Biochemist: The target is an HTH tetR-type domain-containing protein from Myxococcia.

Target sequence: MSEPLRPPPRNRARRRSHAERTAQTRARIKQAVIESITEVGFHRTTAAEITRRSGASWGAAQHHFGDKNGILLAVLVDSFNRFVAELEGAPEEGASLEERVVTFVDRAWAHLGSSHYRCTFEILLNVSAPDWGAEEEPLRNEVLRVWDGIWKRFFGEASLSSRRRVAIQYYTISVLSGLAAMKKFQGSAPERRRIELGFLKETLLRELGQGGDEGVR

Starting nanobody, numbered sequentially along the chain: QVQLVESGGGVVQPGRSLRLSCAASGSGFFLISAGWYRQAPGKQRELVASINIYENTINYADSVKGRFTISRDNSKNTMYLQMNSLKPEDTAVYYCYAKYLASFGGPLLAIVDYWGQGTQVTVSS

In silico complex, binder last:
């Protein structure tokens, strides 16, 4: 099982220590990158923009992250960890399917609809694609396995074939990601998301409630 | 599949050196951290050395500081452990380990990790 990357535990004798100052500085630099990408976009997020927004020197950023790509990696890792944390603590045993669907969608949207996630998406669109080449099929299966584990915490009682489960998982993420991306282009219609999220919830409730005995073609 | 393949183990006399290599097959990953663990008979697996890209740090177990050096060559997707001044207590199976950030279809992210099969290092007279 994958585990989120975690900072070292604090030492009691060093409560306000070098480790705390390091974590604070790292957080300021990461936040500056997120704000910059959100406000001026990926291509305009330069070393100078990061320095100005964070109040940290570029030397400090290099010390903590190596280079700009190191900061981007840290933002991406944090984004995954935030998403997993949002979905931690599946609904109480005995929750209805409808309650589990509403909880899952609302928690997923709390992250995927955020500026933090939009920054993540923009980073992924702009990072070189050669690293996604011919060997990505085995990687895709590992990513799907991790996501299926999250999904099962909410919907393990639903009887769906593996093929159909993968399809609805991908559908769900595609809808949420598309809604998140459209915020950038639409500008003035945030309330429309509630209706679309409602459609997603209805679709999930219907599909998960149908259940299958065997695989689905 | 990503596969980690260790090499460079063997039998050596105390005070000598070995260099372990860990080659990763494949691409399409963002490396988060990597390192070497070892396990002696009857003991728990312990961290020897690591490179943590997320934290931008390199760490060594106290027992190997000053004697072992971890490094990597990104152009060959290979990590190394240079082991100098070897002692009998360094006898163990050495495993390489790597943690990656992976993405499927754009927005789907996962953190995945891999272990090598291990390579035996024996330090004896």
């Amino acid at each position: 099982m994958s585990e989120p990357l975690r900072p070292p535990p604090r030492n009691r004798a060093r409560r306000r220590s070098h480790a705390e100052r390091t974590a604070q500085t790292r957080a300021r630099i990461k936040q500056a990158v997120i704000e910059s990408i959100t406000e001026v976009g990926f291509h305009r997020t330069t070393a100078a923009e990061i320095t100005r927004r964070s109040g940290a020197s570029w030397g400090a950023a290099q010390h903590h992250f190596g280079d700009k790509n190191g900061i981007l990696l840290a933002v991406l890792v944090d984004s995954f960890n935030r998403f997993v944390a949002e979905l931690e603590g599946a609904p109480e045993e005995g929750a209805s399917l409808e309650e589990r669907v509403v909880t899952f969608v609302d928690r997923a949207w709390a992250h995927l609809g955020s500026s933090h996630y939009r920054c993540t998406f923009e980073i992924l669109l702009n990072v070189s694609a050669p690293d996604w080449g011919a060997e990505e099929e085995p990687l895709r299966n590992e990513v799907l396995r991790v996501w299926d584990g999250i999904w099962k915490r909410f919907f393990g009682e639903a009887s769906l074939s593996s093929r159909r489960r993968v399809a609805i998982q991908y559908y769900t993420i595609s809808v949420l990601s598309g809604l998140a991306a459209m915020k950038k282009f639409q500008g003035s219609a945030p309330e429309r998301r509630r209706i679309e999220l409602g459609f997603l919830k209805e679709t999930l409730l219907r599909e998960l409630g149908q259940g299958g005995d065997e695989g689905v073609r | 599949q990503v596969q980690l393949v260790e090499s460079g183990g063997g039998v050596v006399q105390p005070g000598r050196s070995l260099r372990l290599s860990c080659a990763a097959s494949g691409s399409g990953f963002f490396l988060i951290s990597a390192g070497w663990y070892r396990q002696a008979p009857g003991k728990q697996r312990e961290l020897v050395a690591s490179i943590n890209i997320y934290e931008n740090t390199i760490n060594y177990a106290d027992s190997v500081k000053g004697r072992f050096t971890i490094s990597r060559d990104n152009s060959k997707n290979t990590m190394y452990l240079q082991m100098n001044s070897l002692k009998p207590e360094d006898t163990a199976v050495y495993y390489c380990y790597a943690k990656y950030l992976a993405s499927f279809g754009g927005p789907l992210l996962a953190i995945v990790d891999y272990w090598g099969q291990g390579t035996q290092v024996t330090v004896s007279s």

Structural biologist: All the structures and binding effects here come from computation, not measurement.

Biochemist: What does the first trial, L109Y in the binder's CDR3, do?

Structural biologist: The leucine rests against target F80 and L124, and its backbone hydrogen-bonds to W147. With tyrosine, predicted affinity is higher, and the substitution is kept. Y109 retains those contacts, reaches target L76, T120 and W132, and hydrogen-bonds to S79 and the backbones of L76 and F80. The ring probably fills this largely hydrophobic patch while its hydroxyl finds polar partners.

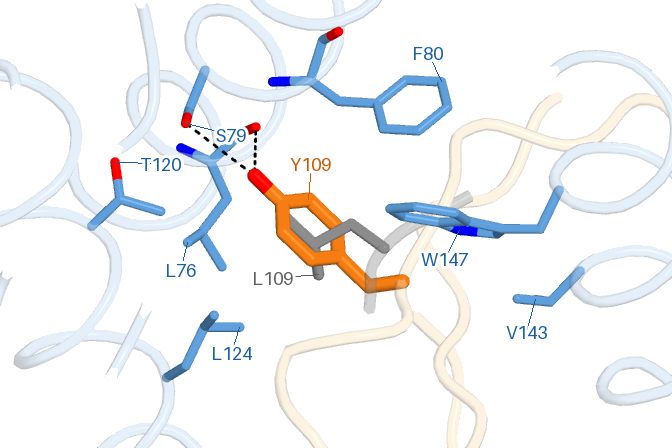
L109Y, with the old side chain gray, the new one orange, and target residues including L76, S79 and F80 blue. These views use one predicted model apiece and draw its polar contacts as dashes; a bond that most other predictions lack is treated as absent in the text.

Biochemist: What about I111R, in the same loop?

Structural biologist: The isoleucine lies against target V77 and F80. Predicted affinity is far lower than for the best design so far, and the complex cannot be modelled reliably. A long, charged side chain may be unsuited to that nonpolar surface.

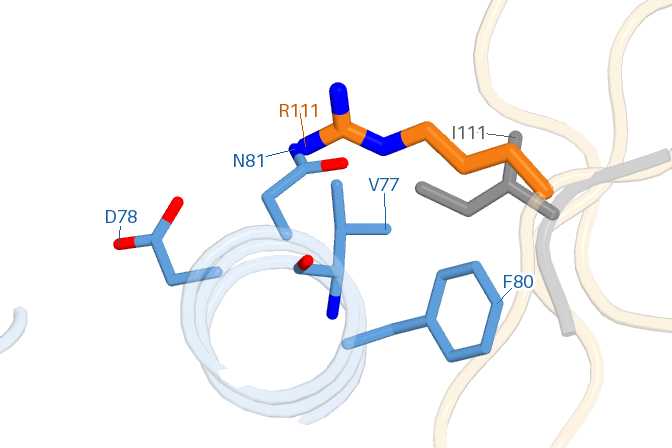
I111R, overlaid on the earlier design's pose, with target V77, D78, F80 and N81.

Biochemist: And A110G next door?

Structural biologist: The alanine touches target F80, V143 and V146. Removing its methyl gives lower predicted affinity. Glycine only grazes F80, and binder I111 loses target V77, so the methyl seems to supply useful packing in this pose.

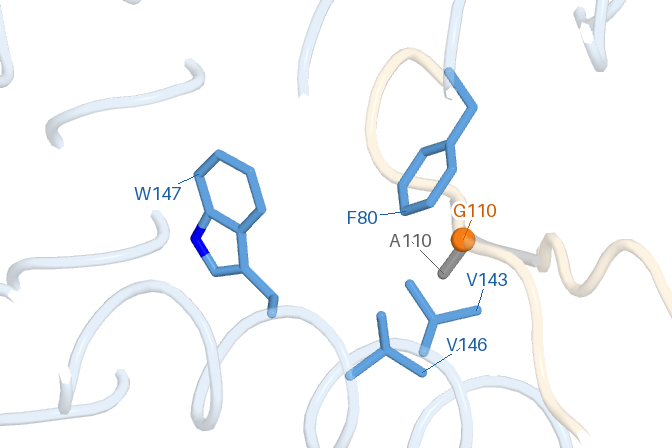
A110G with target F80, V143, V146 and W147.

Biochemist: How does I111Y fare?

Structural biologist: It replaces the same isoleucine on target V77 and F80, and predicted affinity comes out far lower. The tyrosine hardly reaches V77, and the binder shifts, with its I32 moving from target V77 to L73. The ring may be too bulky for the earlier arrangement.

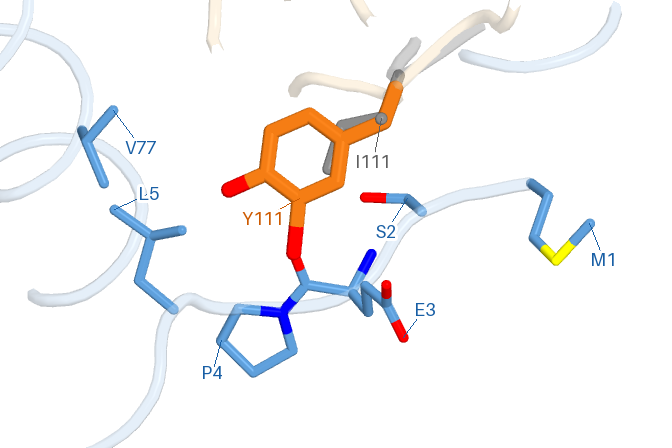
I111Y, with the old binder overlaid on the new pose, beside target V77 and M1 through L5.

Biochemist: What happens with P107V, also in CDR3?

Structural biologist: The proline contacts target F121 and I173. Valine gives higher predicted affinity and joins Y109 in the best design so far. It keeps F121 and gains a backbone hydrogen bond to target Y117, perhaps because valine has the backbone NH that proline lacks. Binder Y54 also gains hydrogen bonds to target K30 and D78.

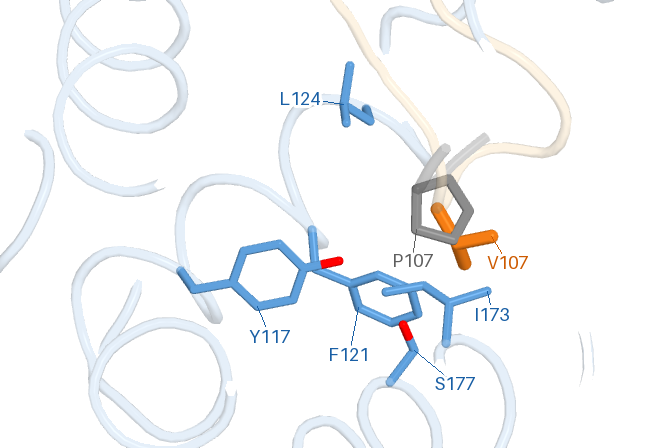
P107V with target Y117, F121 and I173.

Biochemist: And I111Y on this new background?

Structural biologist: Here the isoleucine leans on target F80 alone. Predicted affinity is lower with tyrosine. It keeps F80 and adds a hydrogen bond to target N81, so its own contacts don't explain the result, though binder I32 again trades target V77 for L73.

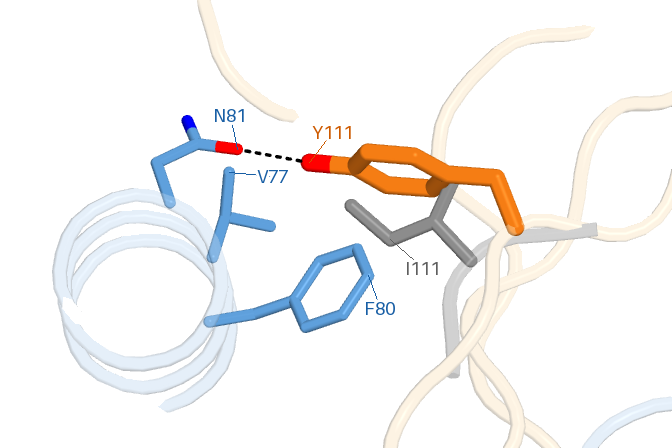
I111Y with target V77, F80 and N81.

Biochemist: What comes of combining Y54L and N56I in CDR2 with F104Q and V107Y in CDR3?

Structural biologist: Binder Y54 hydrogen-bonds to target R26, K30 and D78 and covers A74 and V77. Binder N56 bonds to the backbone of target H63 and touches H64 and F65. In CDR3, F104 meets target R140 and Y170, and V107 meets Y117 and F121. Together the substitutions leave predicted affinity far lower, with no dependable pose. Losing CDR2's side-chain hydrogen bonds could contribute, but no single change can be blamed.

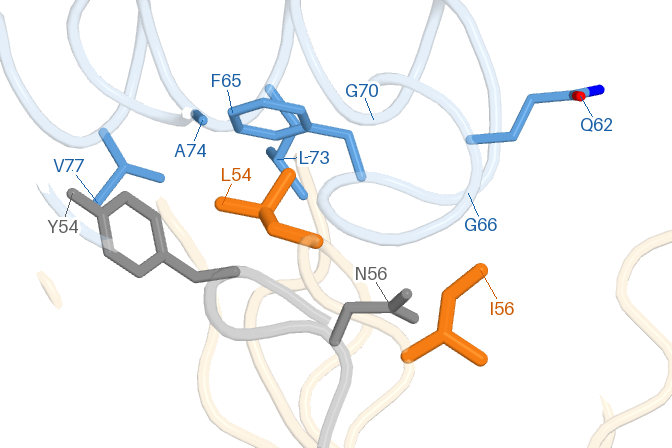
Y54L and N56I, overlaid on the earlier design's pose, with target Q62, F65, A74 and V77.

Biochemist: What about F104W alone?

Structural biologist: The phenylalanine sits against target R140 and Y170. Predicted affinity is essentially unchanged, so phenylalanine stays. Tryptophan keeps R140 and exchanges Y170 for target V143 and L144, apparently an even trade.

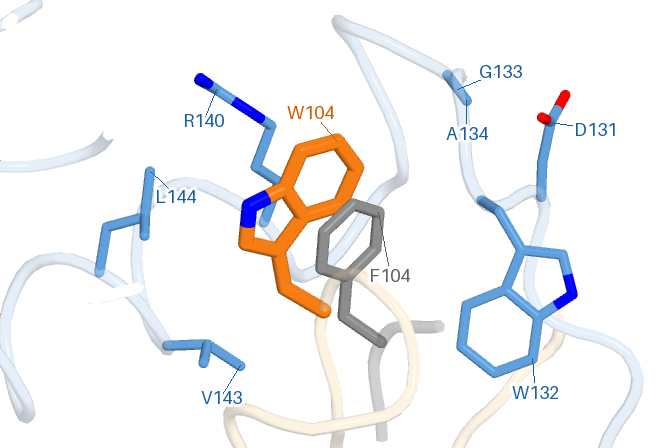
F104W with target R140, V143 and L144.

Biochemist: What does A110M do?

Structural biologist: The alanine nestles among target F80, V143 and V146. Methionine makes predicted affinity far lower. It adds contact with target W147, but binder Y109 loses its backbone hydrogen bond to that residue, and binder Y54 loses its bond to target K30. The longer side chain probably crowds this spot.

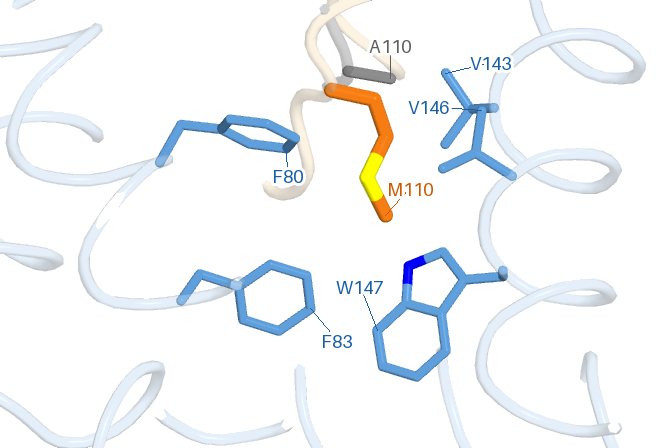
A110M with target F80, V143, V146 and W147.

Biochemist: And V107F?

Structural biologist: The valine touches target F121 and bonds through its backbone to Y117. This trial yields lower predicted affinity. Phenylalanine keeps F121 but loses the hydrogen bond, suggesting that fitting the ring displaces the loop's backbone.

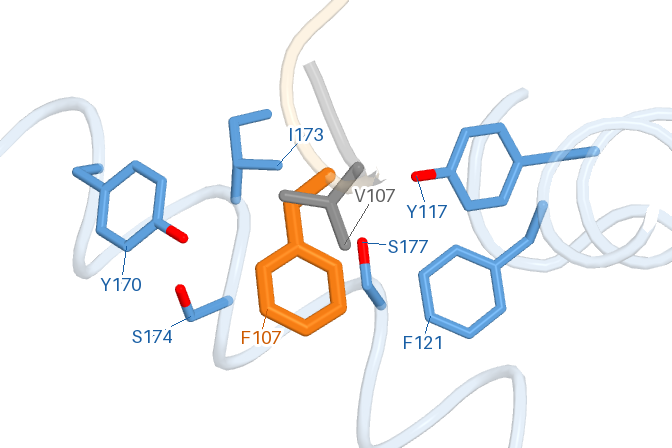
V107F with target Y117, F121 and I173.

Biochemist: How about F29W in CDR1, I53N in CDR2, and Y109L and A110G in CDR3, all together?

Structural biologist: Binder F29 touches target L139, and binder I53 touches target L73. Binder Y109 contacts target F80 and L124 and hydrogen-bonds to S79 and W147, while binder A110 meets target F80, V143 and V146. Predicted affinity is higher, and all four substitutions carry forward.

The binder settles into a different pose. Its W29 lies on target E142 and V146, its L109 lies on V143 and W147, and its N53 and G110 make little contact. Binder L108 moves into the patch that Y109 occupied. That rearrangement may explain why the design tolerates losing Y109 and A110, each favored earlier, but no substitution can be credited individually.

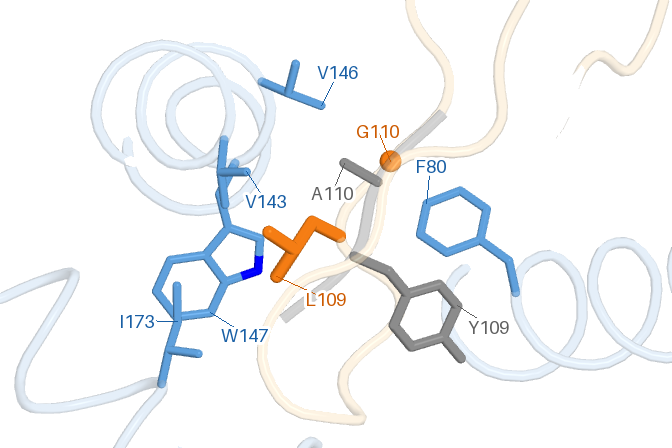
Y109L and A110G, with the old binder overlaid on the new pose, beside target F80, V143, V146 and W147.

Biochemist: What does G28R do in CDR1?

Structural biologist: The glycine just brushes target A129, P130 and W132. With arginine, predicted affinity is lower than for the best design so far. It only skims P130, while packing is lost between binder Q1 and target E142 and between binder Y54 and target D78. It seems to disturb other contacts while adding little.

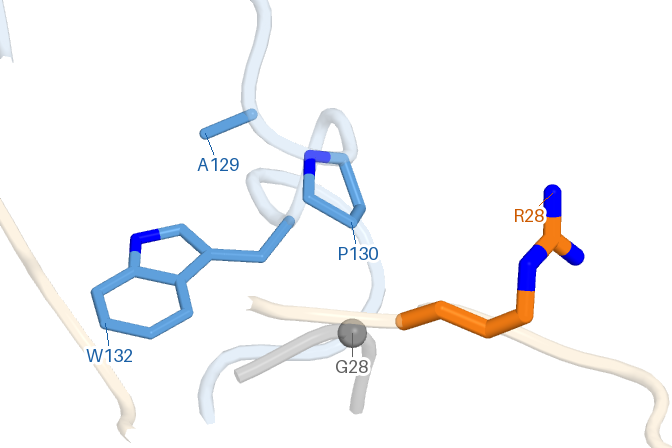
G28R with target A129, P130 and W132.

Biochemist: And L108T in CDR3?

Structural biologist: The leucine is surrounded by target L76, S79, F80, T120 and L124, with a backbone hydrogen bond to Y117. Predicted affinity falls far lower. The pose changes, and threonine ends up against target V143, W147 and I173 without that bond. It is probably too short and polar to fill the leucine's place.

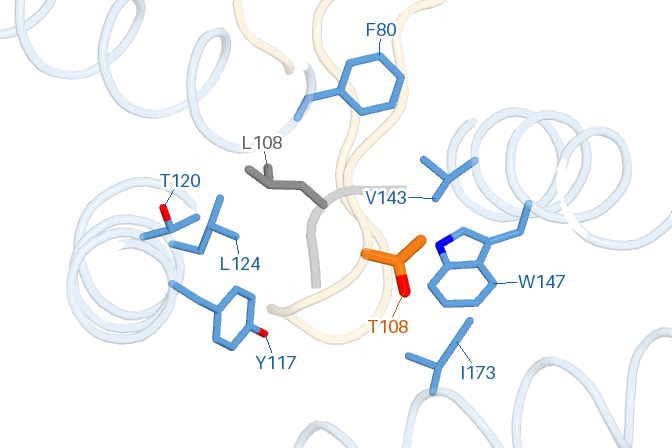
L108T with target F80, Y117, L124, V143 and W147.

Biochemist: What about L108Y?

Structural biologist: Starting from the same leucine, among target L76, F80 and L124, this gives lower predicted affinity. The binder again moves. Tyrosine contacts target V143, L144, W147 and Y170 and bonds to Y170's backbone, while binder W29 loses E142 and V146. Both replacements leave the leucine's site, which suggests that it selects for shape as well as hydrophobicity.

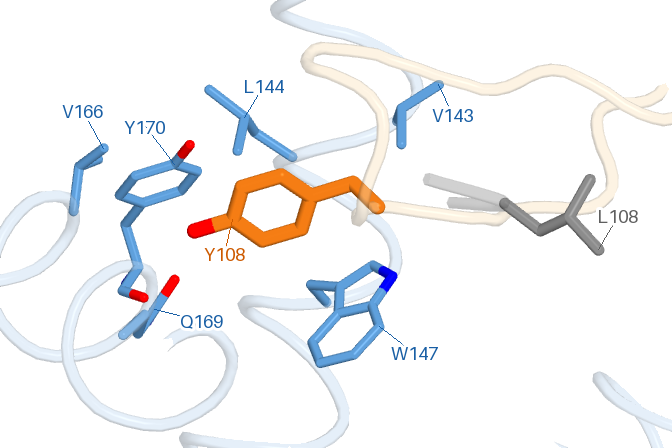
L108Y, with the old binder overlaid on the new pose, beside target V143, L144, W147 and Y170.

Biochemist: Which design is best overall?

Structural biologist: The one carrying F29W, I53N, P107V and A110G, with position 109 back to leucine. Its predicted affinity is far higher than the starting nanobody's, and its interface is modelled with confidence.

Final sequence: QVQLVESGGGVVQPGRSLRLSCAASGSGWFLISAGWYRQAPGKQRELVASINNYENTINYADSVKGRFTISRDNSKNTMYLQMNSLKPEDTAVYYCYAKYLASFGGVLLGIVDYWGQGTQVTVSS

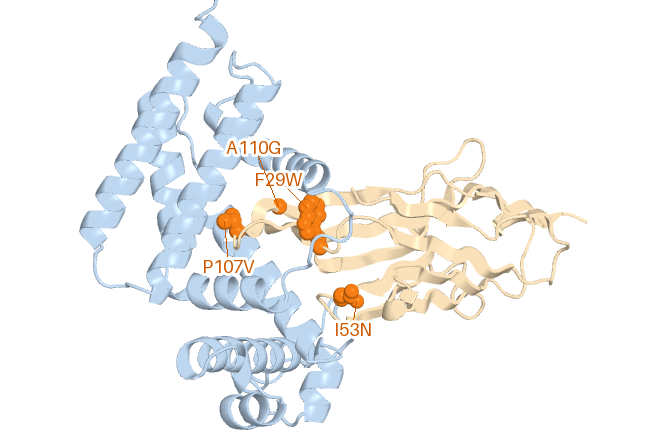
The whole final complex, with the target pale blue, the binder pale orange, and side chains that differ from the start as orange spheres.

Biochemist: So what does this target want from a binder?

Structural biologist: The predictions favor a hydrophobic CDR3 lying against the target's helices. In the final pose, that means leucine at 108 among target L76, F80 and L124, leucine at 109 on V143 and W147, and binder L101 and I111 on target F80. An aromatic residue suits position 104, near target Y170, and compact valine suits 107. The loop's backbone hydrogen-bonds to target Y117 and S177.

Around that core, the favored design places aromatics at 29, on target E142 and V146, and at 30, on L76, L124 and V127. Binder Y54 and N56 supply hydrogen bonds to target D78 and the backbone of Q62 and H63, though none of these four positions is tested alone.

The predictions disfavor arginine or tyrosine at 111, threonine or tyrosine at 108, arginine at 28, and bulk at 107 or 110 that costs a backbone hydrogen bond. Preferences at 109 and 110 appear to depend on the pose, so they are worth reassessing whenever the binder shifts.